Reviewing a minibinder against a DUF3037 protein

The binder covered a mostly helical surface of a DUF3037 domain-containing protein from Bacteroidota, where aromatic and aliphatic side chains lay among polar ones, next to a loop ending in a proline. Structures and binding effects here all came from modelling, and experiments might show something different.

Target sequence: MQGKHLYEYAILRVVPRVEREEFINVGVLLCSKKENFLKCKVSLDITKLKALDSEADAQLFENYLDSLDQICQGKANGSPISQQDAPSRFRWLTANRSSMIQTSRPHGGFSDNLDATLEELFQLFVQ

Starting binder, 78 residues: SRAEIIKELYKKLKENPENAKEIIKEYIKLLEKEKSKVKKGSKEWFDYEMMIDYFKSILPMPKEELKQLLKQIIKLAQ

Backbone model:
Amino acid sequence: MQGKHLYEYAILRVVPRVEREEFINVGVLLCSKKENFLKCKVSLDITKLKALDSEADAQLFENYLDSLDQICQGKANGSPISQQDAPSRFRWLTANRSSMIQTSRPHGGFSDNLDATLEELFQLFVQ
Amino acid sequence: SRAEIIKELYKKLKENPENAKEIIKEYIKLLEKEKSKVKKGSKEWFDYEMMIDYFKSILPMPKEELKQLLKQIIKLAQ
Repeated sequence: MQGKHLYEYAILRVVPRVEREEFINVGVLLCSKKENFLKCKVSLDITKLKALDSEADAQLFENYLDSLDQICQGKANGSPISQQDAPSRFRWLTANRSSMIQTSRPHGGFSDNLDATLEELFQLFVQ
Repeated sequence: SRAEIIKELYKKLKENPENAKEIIKEYIKLLEKEKSKVKKGSKEWFDYEMMIDYFKSILPMPKEELKQLLKQIIKLAQ
């Protein structure tokens, strides 16, 4: 156990045309149950999006990602999930209910600074 | 508004927890109708989607588990 905090992460993906099974990485969700920690970092690269689908509505995806980010933050948006603890929100967000926005499977790790780890994973998988 | 709809939903769920699944199904339909009135793909449209998707995700739960979950959710929403 090198780090002090056990965490899970998942990669957020945009799927502009479901039938093509193509995606771009657009963010990282990071959760630590013991710390009741859940944050995401998101960046949608419009050039990559348009390369997959020249007719893609970037604003539509940005709005969807913002709604997911508010659930990550636990902000009231009318959904009861926003009021549940971080592990419950993480499990709900990673359940892959949408064809447009999907996640990778969760992956585990250990960290002594969860915010720094989120930034490192974001740089590795999204930037 | 979503807030007014959820407030009324919680009131009905408190008054009649034995019919929770039927009440949730009714309010999903109401939320779908209200969502159709907002611009598709807008932030508000996706906020409706998040609420609808949540209630759809809990419908398969066994009745007694659902009742306990709803009791907790309603208490947190005070």

The binder's third helix made most of the contacts, running from the target's Leu60 and Tyr64 past Trp92 to Pro80. Each round mutated the parent, meaning the best binder so far, and was judged against it.

Round 1 combined S42L and F46Y. The binder's Ser42, in the loop before helix 3, had grazed the target's Asn63, while Phe46 on that helix had rested against Leu60, Asn63 and Tyr64. Predicted affinity fell sharply, and no reliable complex emerged. An added hydroxyl may have suited that largely nonpolar patch poorly, but either mutation could have been responsible.

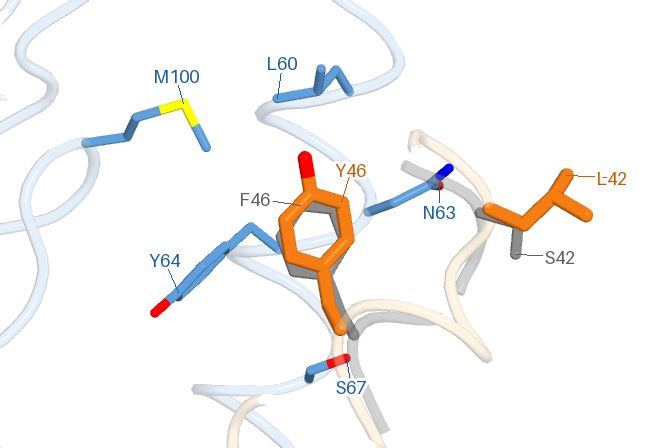
F46Y and S42L by the target's Leu60, Asn63 and Tyr64, with old side chains gray, new ones orange and target residues blue. In every panel, a dashed line is a polar contact in that particular model; the description keeps to bonds found in a majority of the models.

Round 2 paired I6M in helix 1 with F55Y in helix 3, where the old residues had brushed the target's Gly78 and leaned on Pro80, respectively. The variant was predicted to bind far more weakly. With no trustworthy placement of the binder, the cause remained unclear.

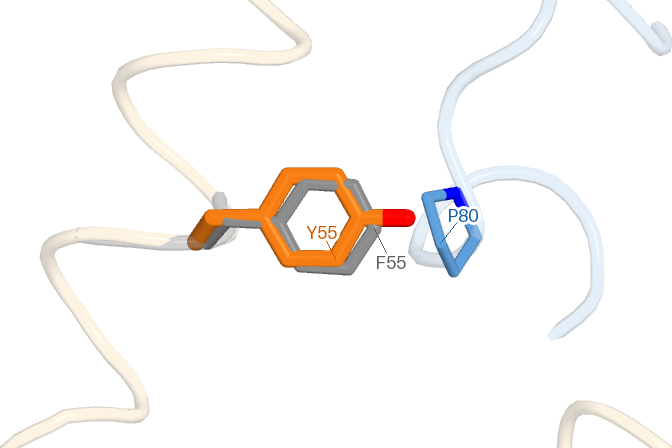
F55Y beside the target's Pro80.

In round 3, G41A changed a loop glycine whose backbone hydrogen-bonded to the target's Asn63, and F46L replaced the ring lying on Leu60, Asn63 and Tyr64. The pair was expected to reduce affinity. Ala41 kept the bond and reached Leu60, but Leu46 fell short of that residue, and the binder's Lys43 lost its hydrogen bond to the target's Gln70. Leucine may have filled the patch less well.

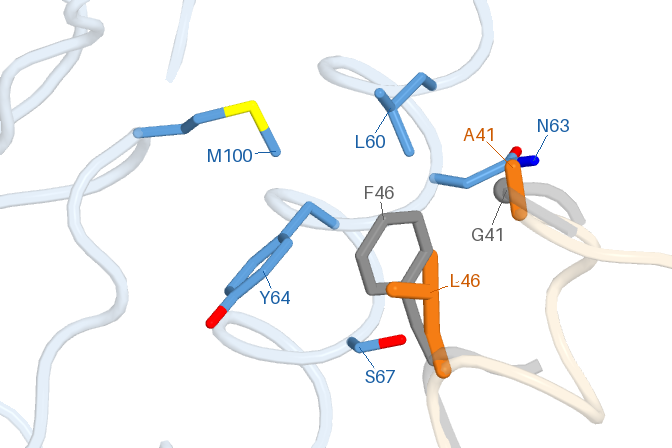
F46L and G41A near the target's Leu60, Asn63 and Tyr64.

Round 4 brought R2P and D53E. The binder's Arg2 had hydrogen-bonded to the backbone of the target's Asn77, and Asp53 in helix 3 had lain against Trp92. Predicted affinity hardly moved, so the parent stayed. Pro2 made no lasting contact, while Glu53 remained on Trp92. The binder's Phe46 gained the target's Met100 and Asp47 lost its bond to Ser67, so gains and losses may have cancelled.

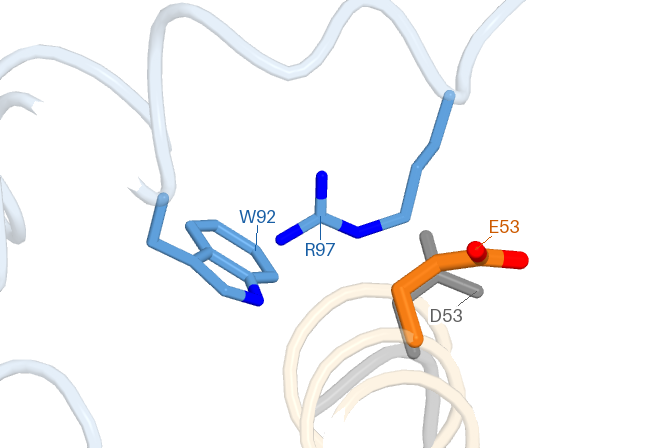
D53E with the target's Trp92 and Arg97.

Round 5 introduced two acids, F46D at the ring covering the target's Leu60 and Tyr64, and L76E at a helix 4 leucine that skimmed Gln83. This was predicted to be severely damaging, and the binder found no dependable position. Burying a carboxylate in place of an aromatic ring would be costly, although L76E may also have contributed.

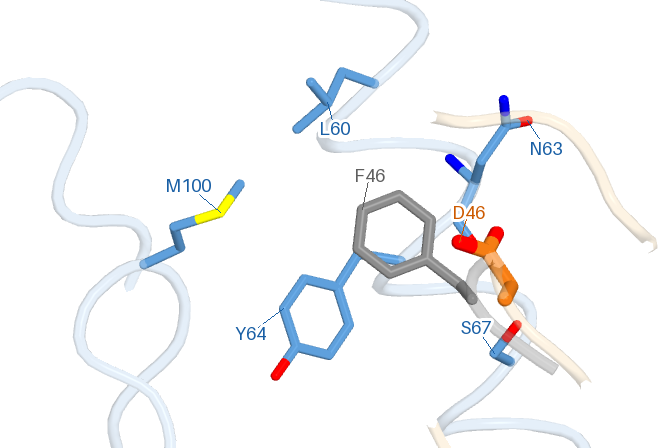
F46D laid onto the parent's pose, near the target's Leu60, Asn63 and Tyr64.

Round 6 tested I6N alone, at the isoleucine just within reach of the target's Gly78. Predicted affinity fell. Asn6 did form a hydrogen bond to the Gly78 backbone, but this perhaps failed to repay the loss of a hydrophobic side chain within the binder.

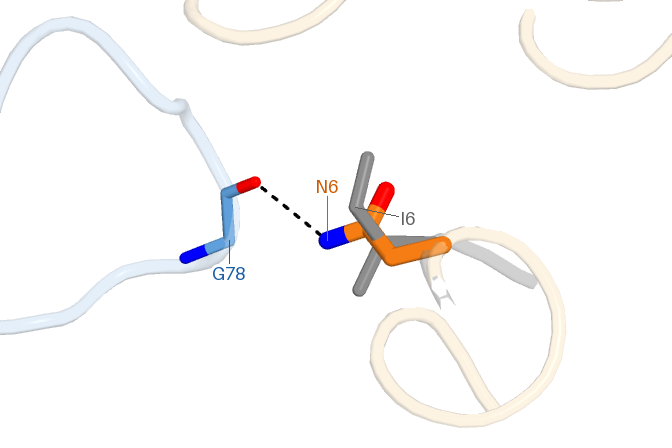
I6N next to the target's Gly78.

Round 7 took D53E by itself, lengthening the acid that lay on the target's Trp92. It was expected to enhance affinity, and the variant became the parent. Glu53 still touched Trp92 and a few contacts elsewhere disappeared, so the interface offered no clear explanation. Glutamate's greater preference for helices may have helped, and R2P had probably masked the benefit in round 4.

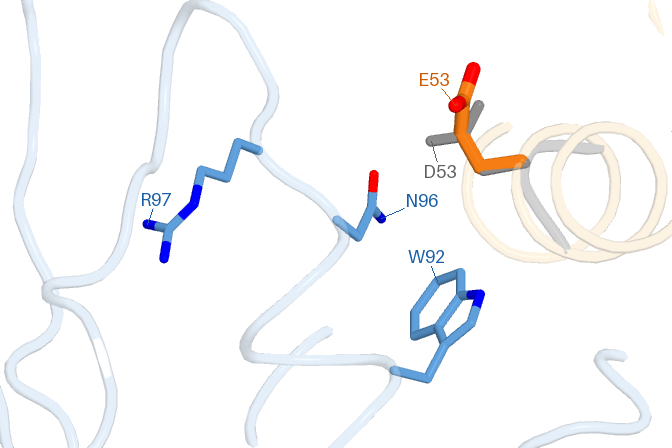
D53E among the target's Trp92, Asn96 and Arg97.

Round 8 joined S57M, at a helix 3 serine hydrogen-bonded to the target's Trp92, with L76T, at the leucine bordering Gln83. A large drop in affinity was predicted. Met57 touched Trp92 without the bond and Thr76 settled on Gln83, while the binder's Glu53 and Tyr54 both came off Trp92. The longer methionine may have crowded them away, though it was not tested alone.

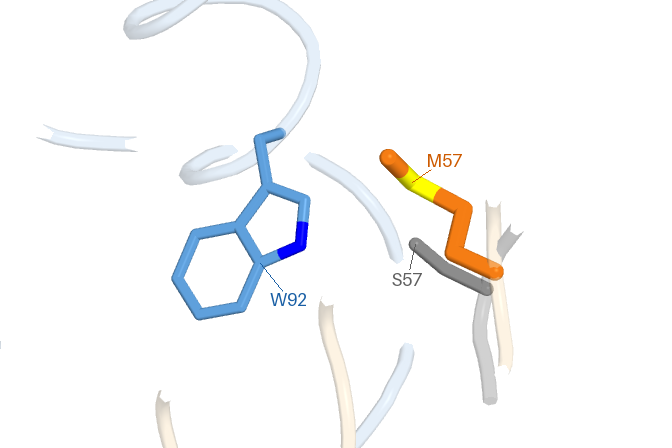
S57M against the target's Trp92.

Y27W, in round 9, enlarged a helix 2 residue with no persistent target contact. The mutant was predicted to bind more weakly. Trp27 also stayed clear of the target, so any effect presumably arose within the binder's fold.

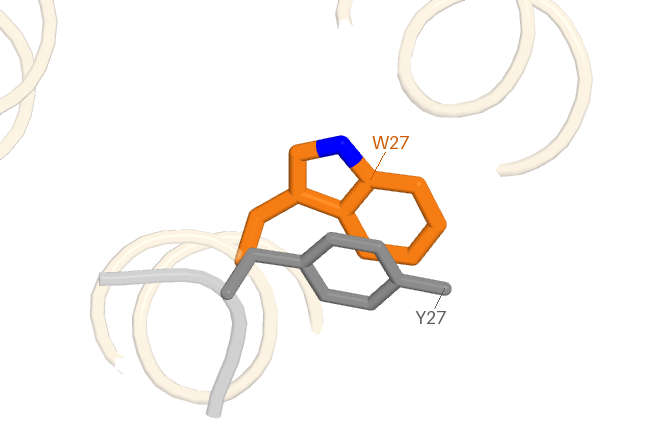
Y27W, with no target residue close enough to draw.

Round 10 made L69W in helix 4, where leucine had only brushed the target's Gln84. Predicted affinity dropped steeply. Tryptophan made no better contact there, and the binder's Glu53 and Ser57 lost hold of the target's Trp92, as Ile73 did of Pro80. The bulky ring probably shifted helices 3 and 4.

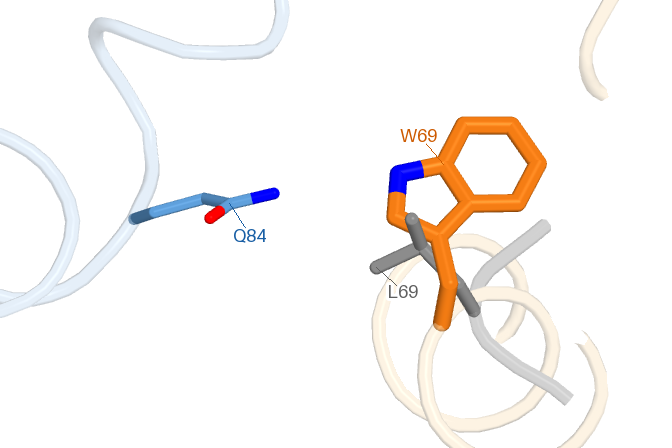
L69W near the target's Gln84.

Round 11 combined M50Y and A77K. The binder's Met50 had nestled among the target's Tyr64, Ile71 and Trp92, whereas Ala77 in helix 4 had no regular partner. The pair was expected to reduce affinity greatly, and no credible complex formed. A rigid tyrosine may have been too large for that pocket, but the lysine could not be ruled out.

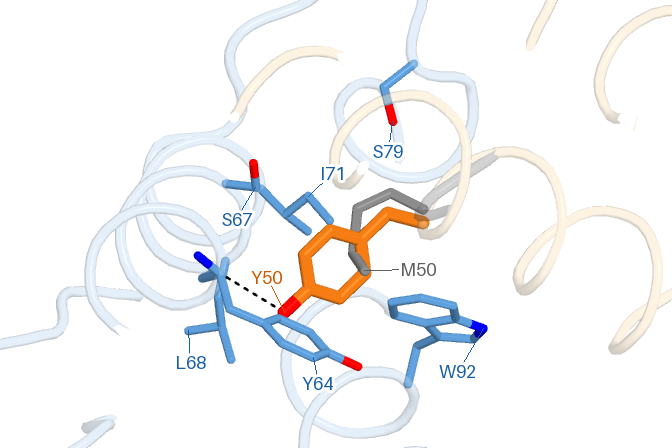
M50Y amid the target's Tyr64, Leu68, Ile71 and Trp92.

Round 12 changed the same free alanine with A77L. This was predicted to be damaging. Leu77 did reach the target's Gln83, but a hydrophobic contact with a polar side chain at the rim evidently offered little, and the loss itself went unexplained.

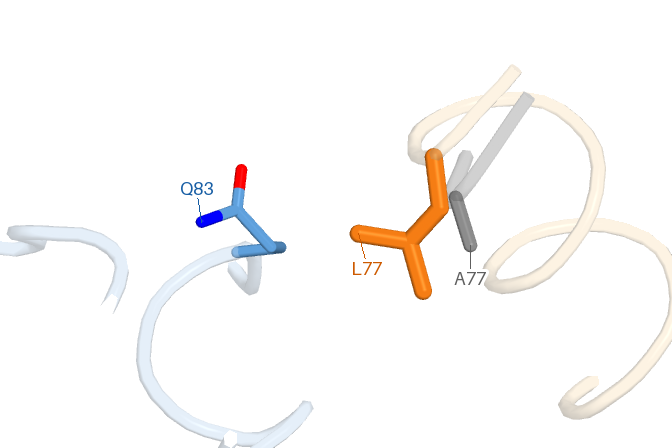
A77L beside the target's Gln83.

In round 13, S42N replaced the loop serine on the fringe of the target's Asn63. Weaker binding was predicted. Asn42 made the same marginal contact, which left the result without an evident cause at the interface.

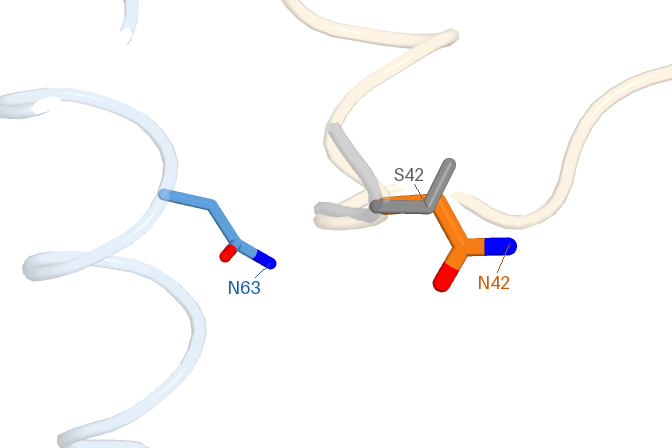
S42N by the target's Asn63.

Round 14 altered neighbours on helix 3 with E49M and M50L. The binder's Glu49 had made no stable contact, and Met50 had touched the target's Tyr64, Ile71 and Trp92. Predicted affinity rose, and both mutations were carried forward. Met49 now lay on Tyr64, while Leu50 kept the methionine's partners and added Ser67 and Leu68. Fuller burial of this hydrophobic patch was the likely reason, with the credit undivided between the mutations.

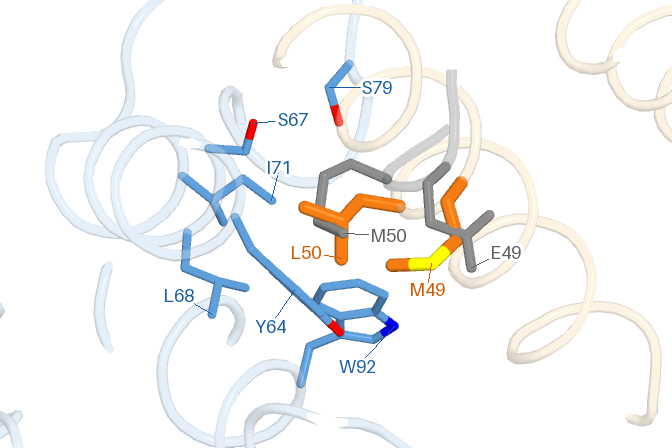
M50L and E49M around the target's Tyr64, Ser67, Leu68, Ile71 and Trp92.

Round 15 applied M51D, at a helix 3 methionine resting on the target's Ser79, and L76A, at the leucine grazing Gln83. The combination was predicted to be advantageous and became the parent. Asp51 hydrogen-bonded to Ser79 and touched Pro80, while Ala76 stayed peripheral. The binder's Leu69 and Ile73 closed onto the target's Gln84 and Gln83, and Arg2 regained its bond to Asn77. A polar partner for the serine, a closer approach of helix 4, or both could explain the gain.

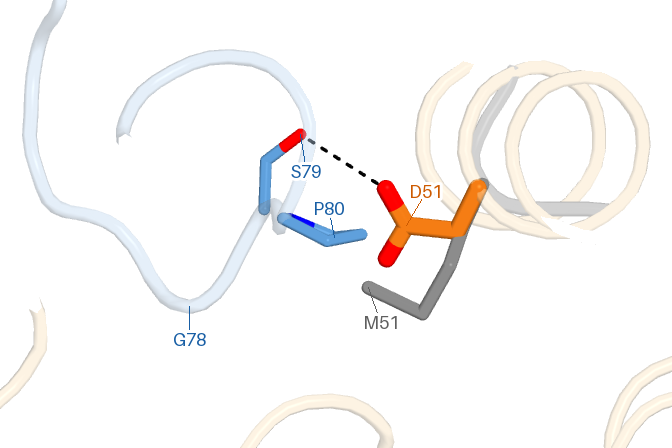
M51D at the target's Gly78, Ser79 and Pro80.

Round 16 tried D51E and I73M. The binder's Asp51 had bonded to the target's Ser79, and Ile73 had spanned Pro80, Gln83 and Gln84. The variant was predicted to bind more weakly. Both new residues touched only Pro80, and the binder's Tyr54 lost Pro80 and its hydrogen bond to Gln84. The longer side chains seemed to fit this corner less closely.

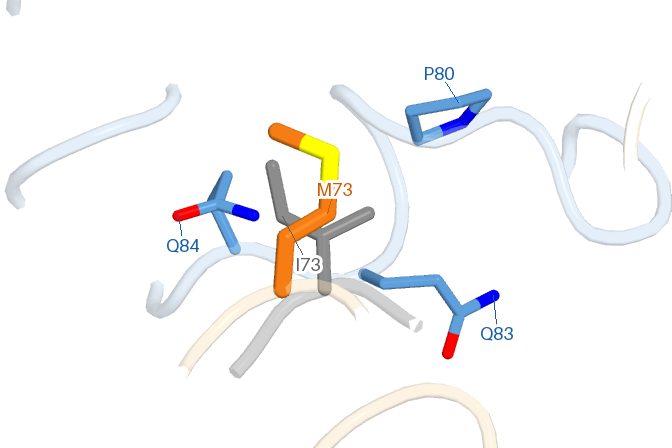
I73M facing the target's Pro80, Gln83 and Gln84.

Round 17 shrank two leucines, with L50V in the pocket between the target's Tyr64 and Trp92, and L69G against Gln84. Predicted affinity fell a long way. Val50 retained only Ile71 and Trp92, Gly69 lost touch with the target, and the binder's Ile73 let go of Pro80 and Gln83. An underfilled pocket and a helix loosened by glycine were both plausible causes.

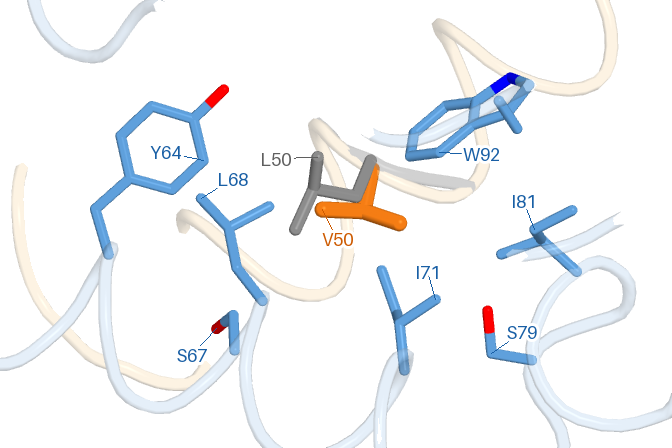
L50V among the target's Tyr64, Ser67, Leu68, Ile71 and Trp92.

Round 18 placed S42K at the serine edging the target's Asn63. It was predicted to be tolerated, without displacing the parent. Lys42 remained marginal, and the binder's Lys43 lost its salt bridge to the target's Asp66, suggesting that this exposed ion pair contributed little.

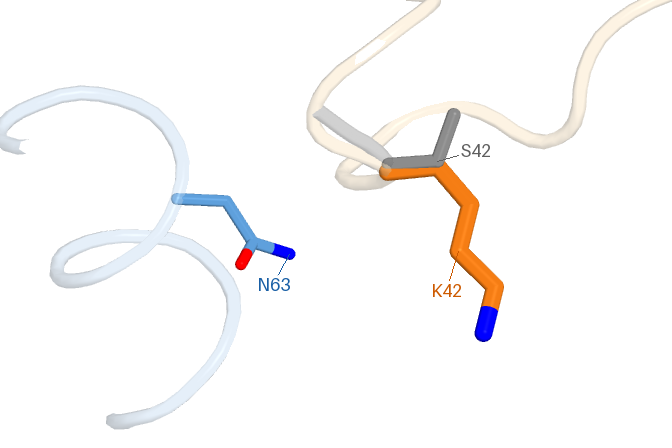
S42K near the target's Asn63.

Round 19 made Y54F and F55L. The binder's Tyr54 had lain across the target's Pro80, Ile81, Gln84 and Trp92, hydrogen-bonding to Gln84, and Phe55 had covered Pro80. Predicted affinity was essentially unchanged, and neither mutation was kept. Phe54 preserved the packing without the bond. Leu55 largely withdrew from Pro80, but the binder's Ile6 and Tyr10 moved onto it, perhaps compensating.

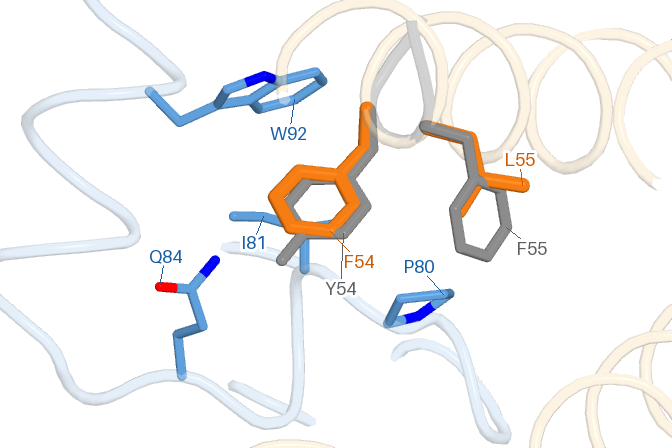
Y54F and F55L with the target's Pro80, Ile81, Gln84 and Trp92.

The best design was therefore the round 15 variant, carrying E49M, M50L, M51D, D53E and L76A. It was predicted to bind far more tightly than the starting binder, with a confidently modelled interface in which its Glu53 lay against the target's Arg97.

Final binder: SRAEIIKELYKKLKENPENAKEIIKEYIKLLEKEKSKVKKGSKEWFDYMLDIEYFKSILPMPKEELKQLLKQIIKAAQ

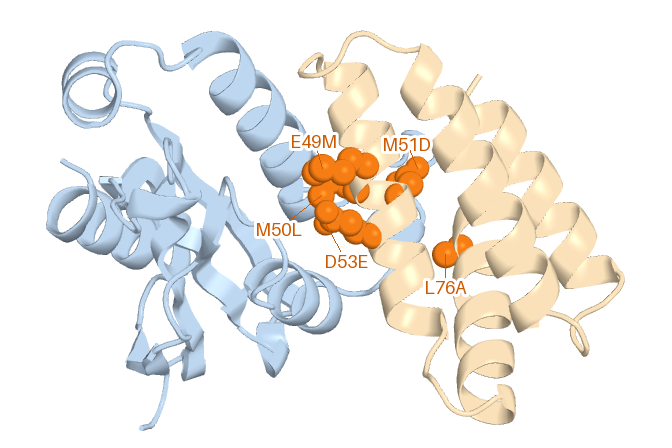
The whole final complex, with the target pale blue, the binder pale orange and side chains that differ from the start as orange spheres.

For this target, the predictions favored a hydrophobic stripe along binder helix 3: phenylalanine at 46 over the target's Leu60 and Tyr64, methionine at 49 beside Tyr64, leucine at 50 between Tyr64, Leu68, Ile71 and Trp92, and an aromatic ring at 54 between Pro80 and Trp92, its hydroxyl apparently optional. Around that stripe they favored a short acid at 51 for the target's Ser79, glutamate at 53, and a small hydrogen-bonding residue at 57 for Trp92. On helix 4, Leu69 and Ile73 suited the target's Pro80, Gln83 and Gln84 corner, with alanines at 76 and 77.

The predictions disfavored replacing the binder's Phe46, putting tyrosine or valine at 50, and making 69 very large or very small, although most of that evidence came from paired mutations. Single mutations at binder positions 6 and 77 added a contact yet lowered predicted affinity, so a snug central fit appeared to matter more than extra touches at the rim.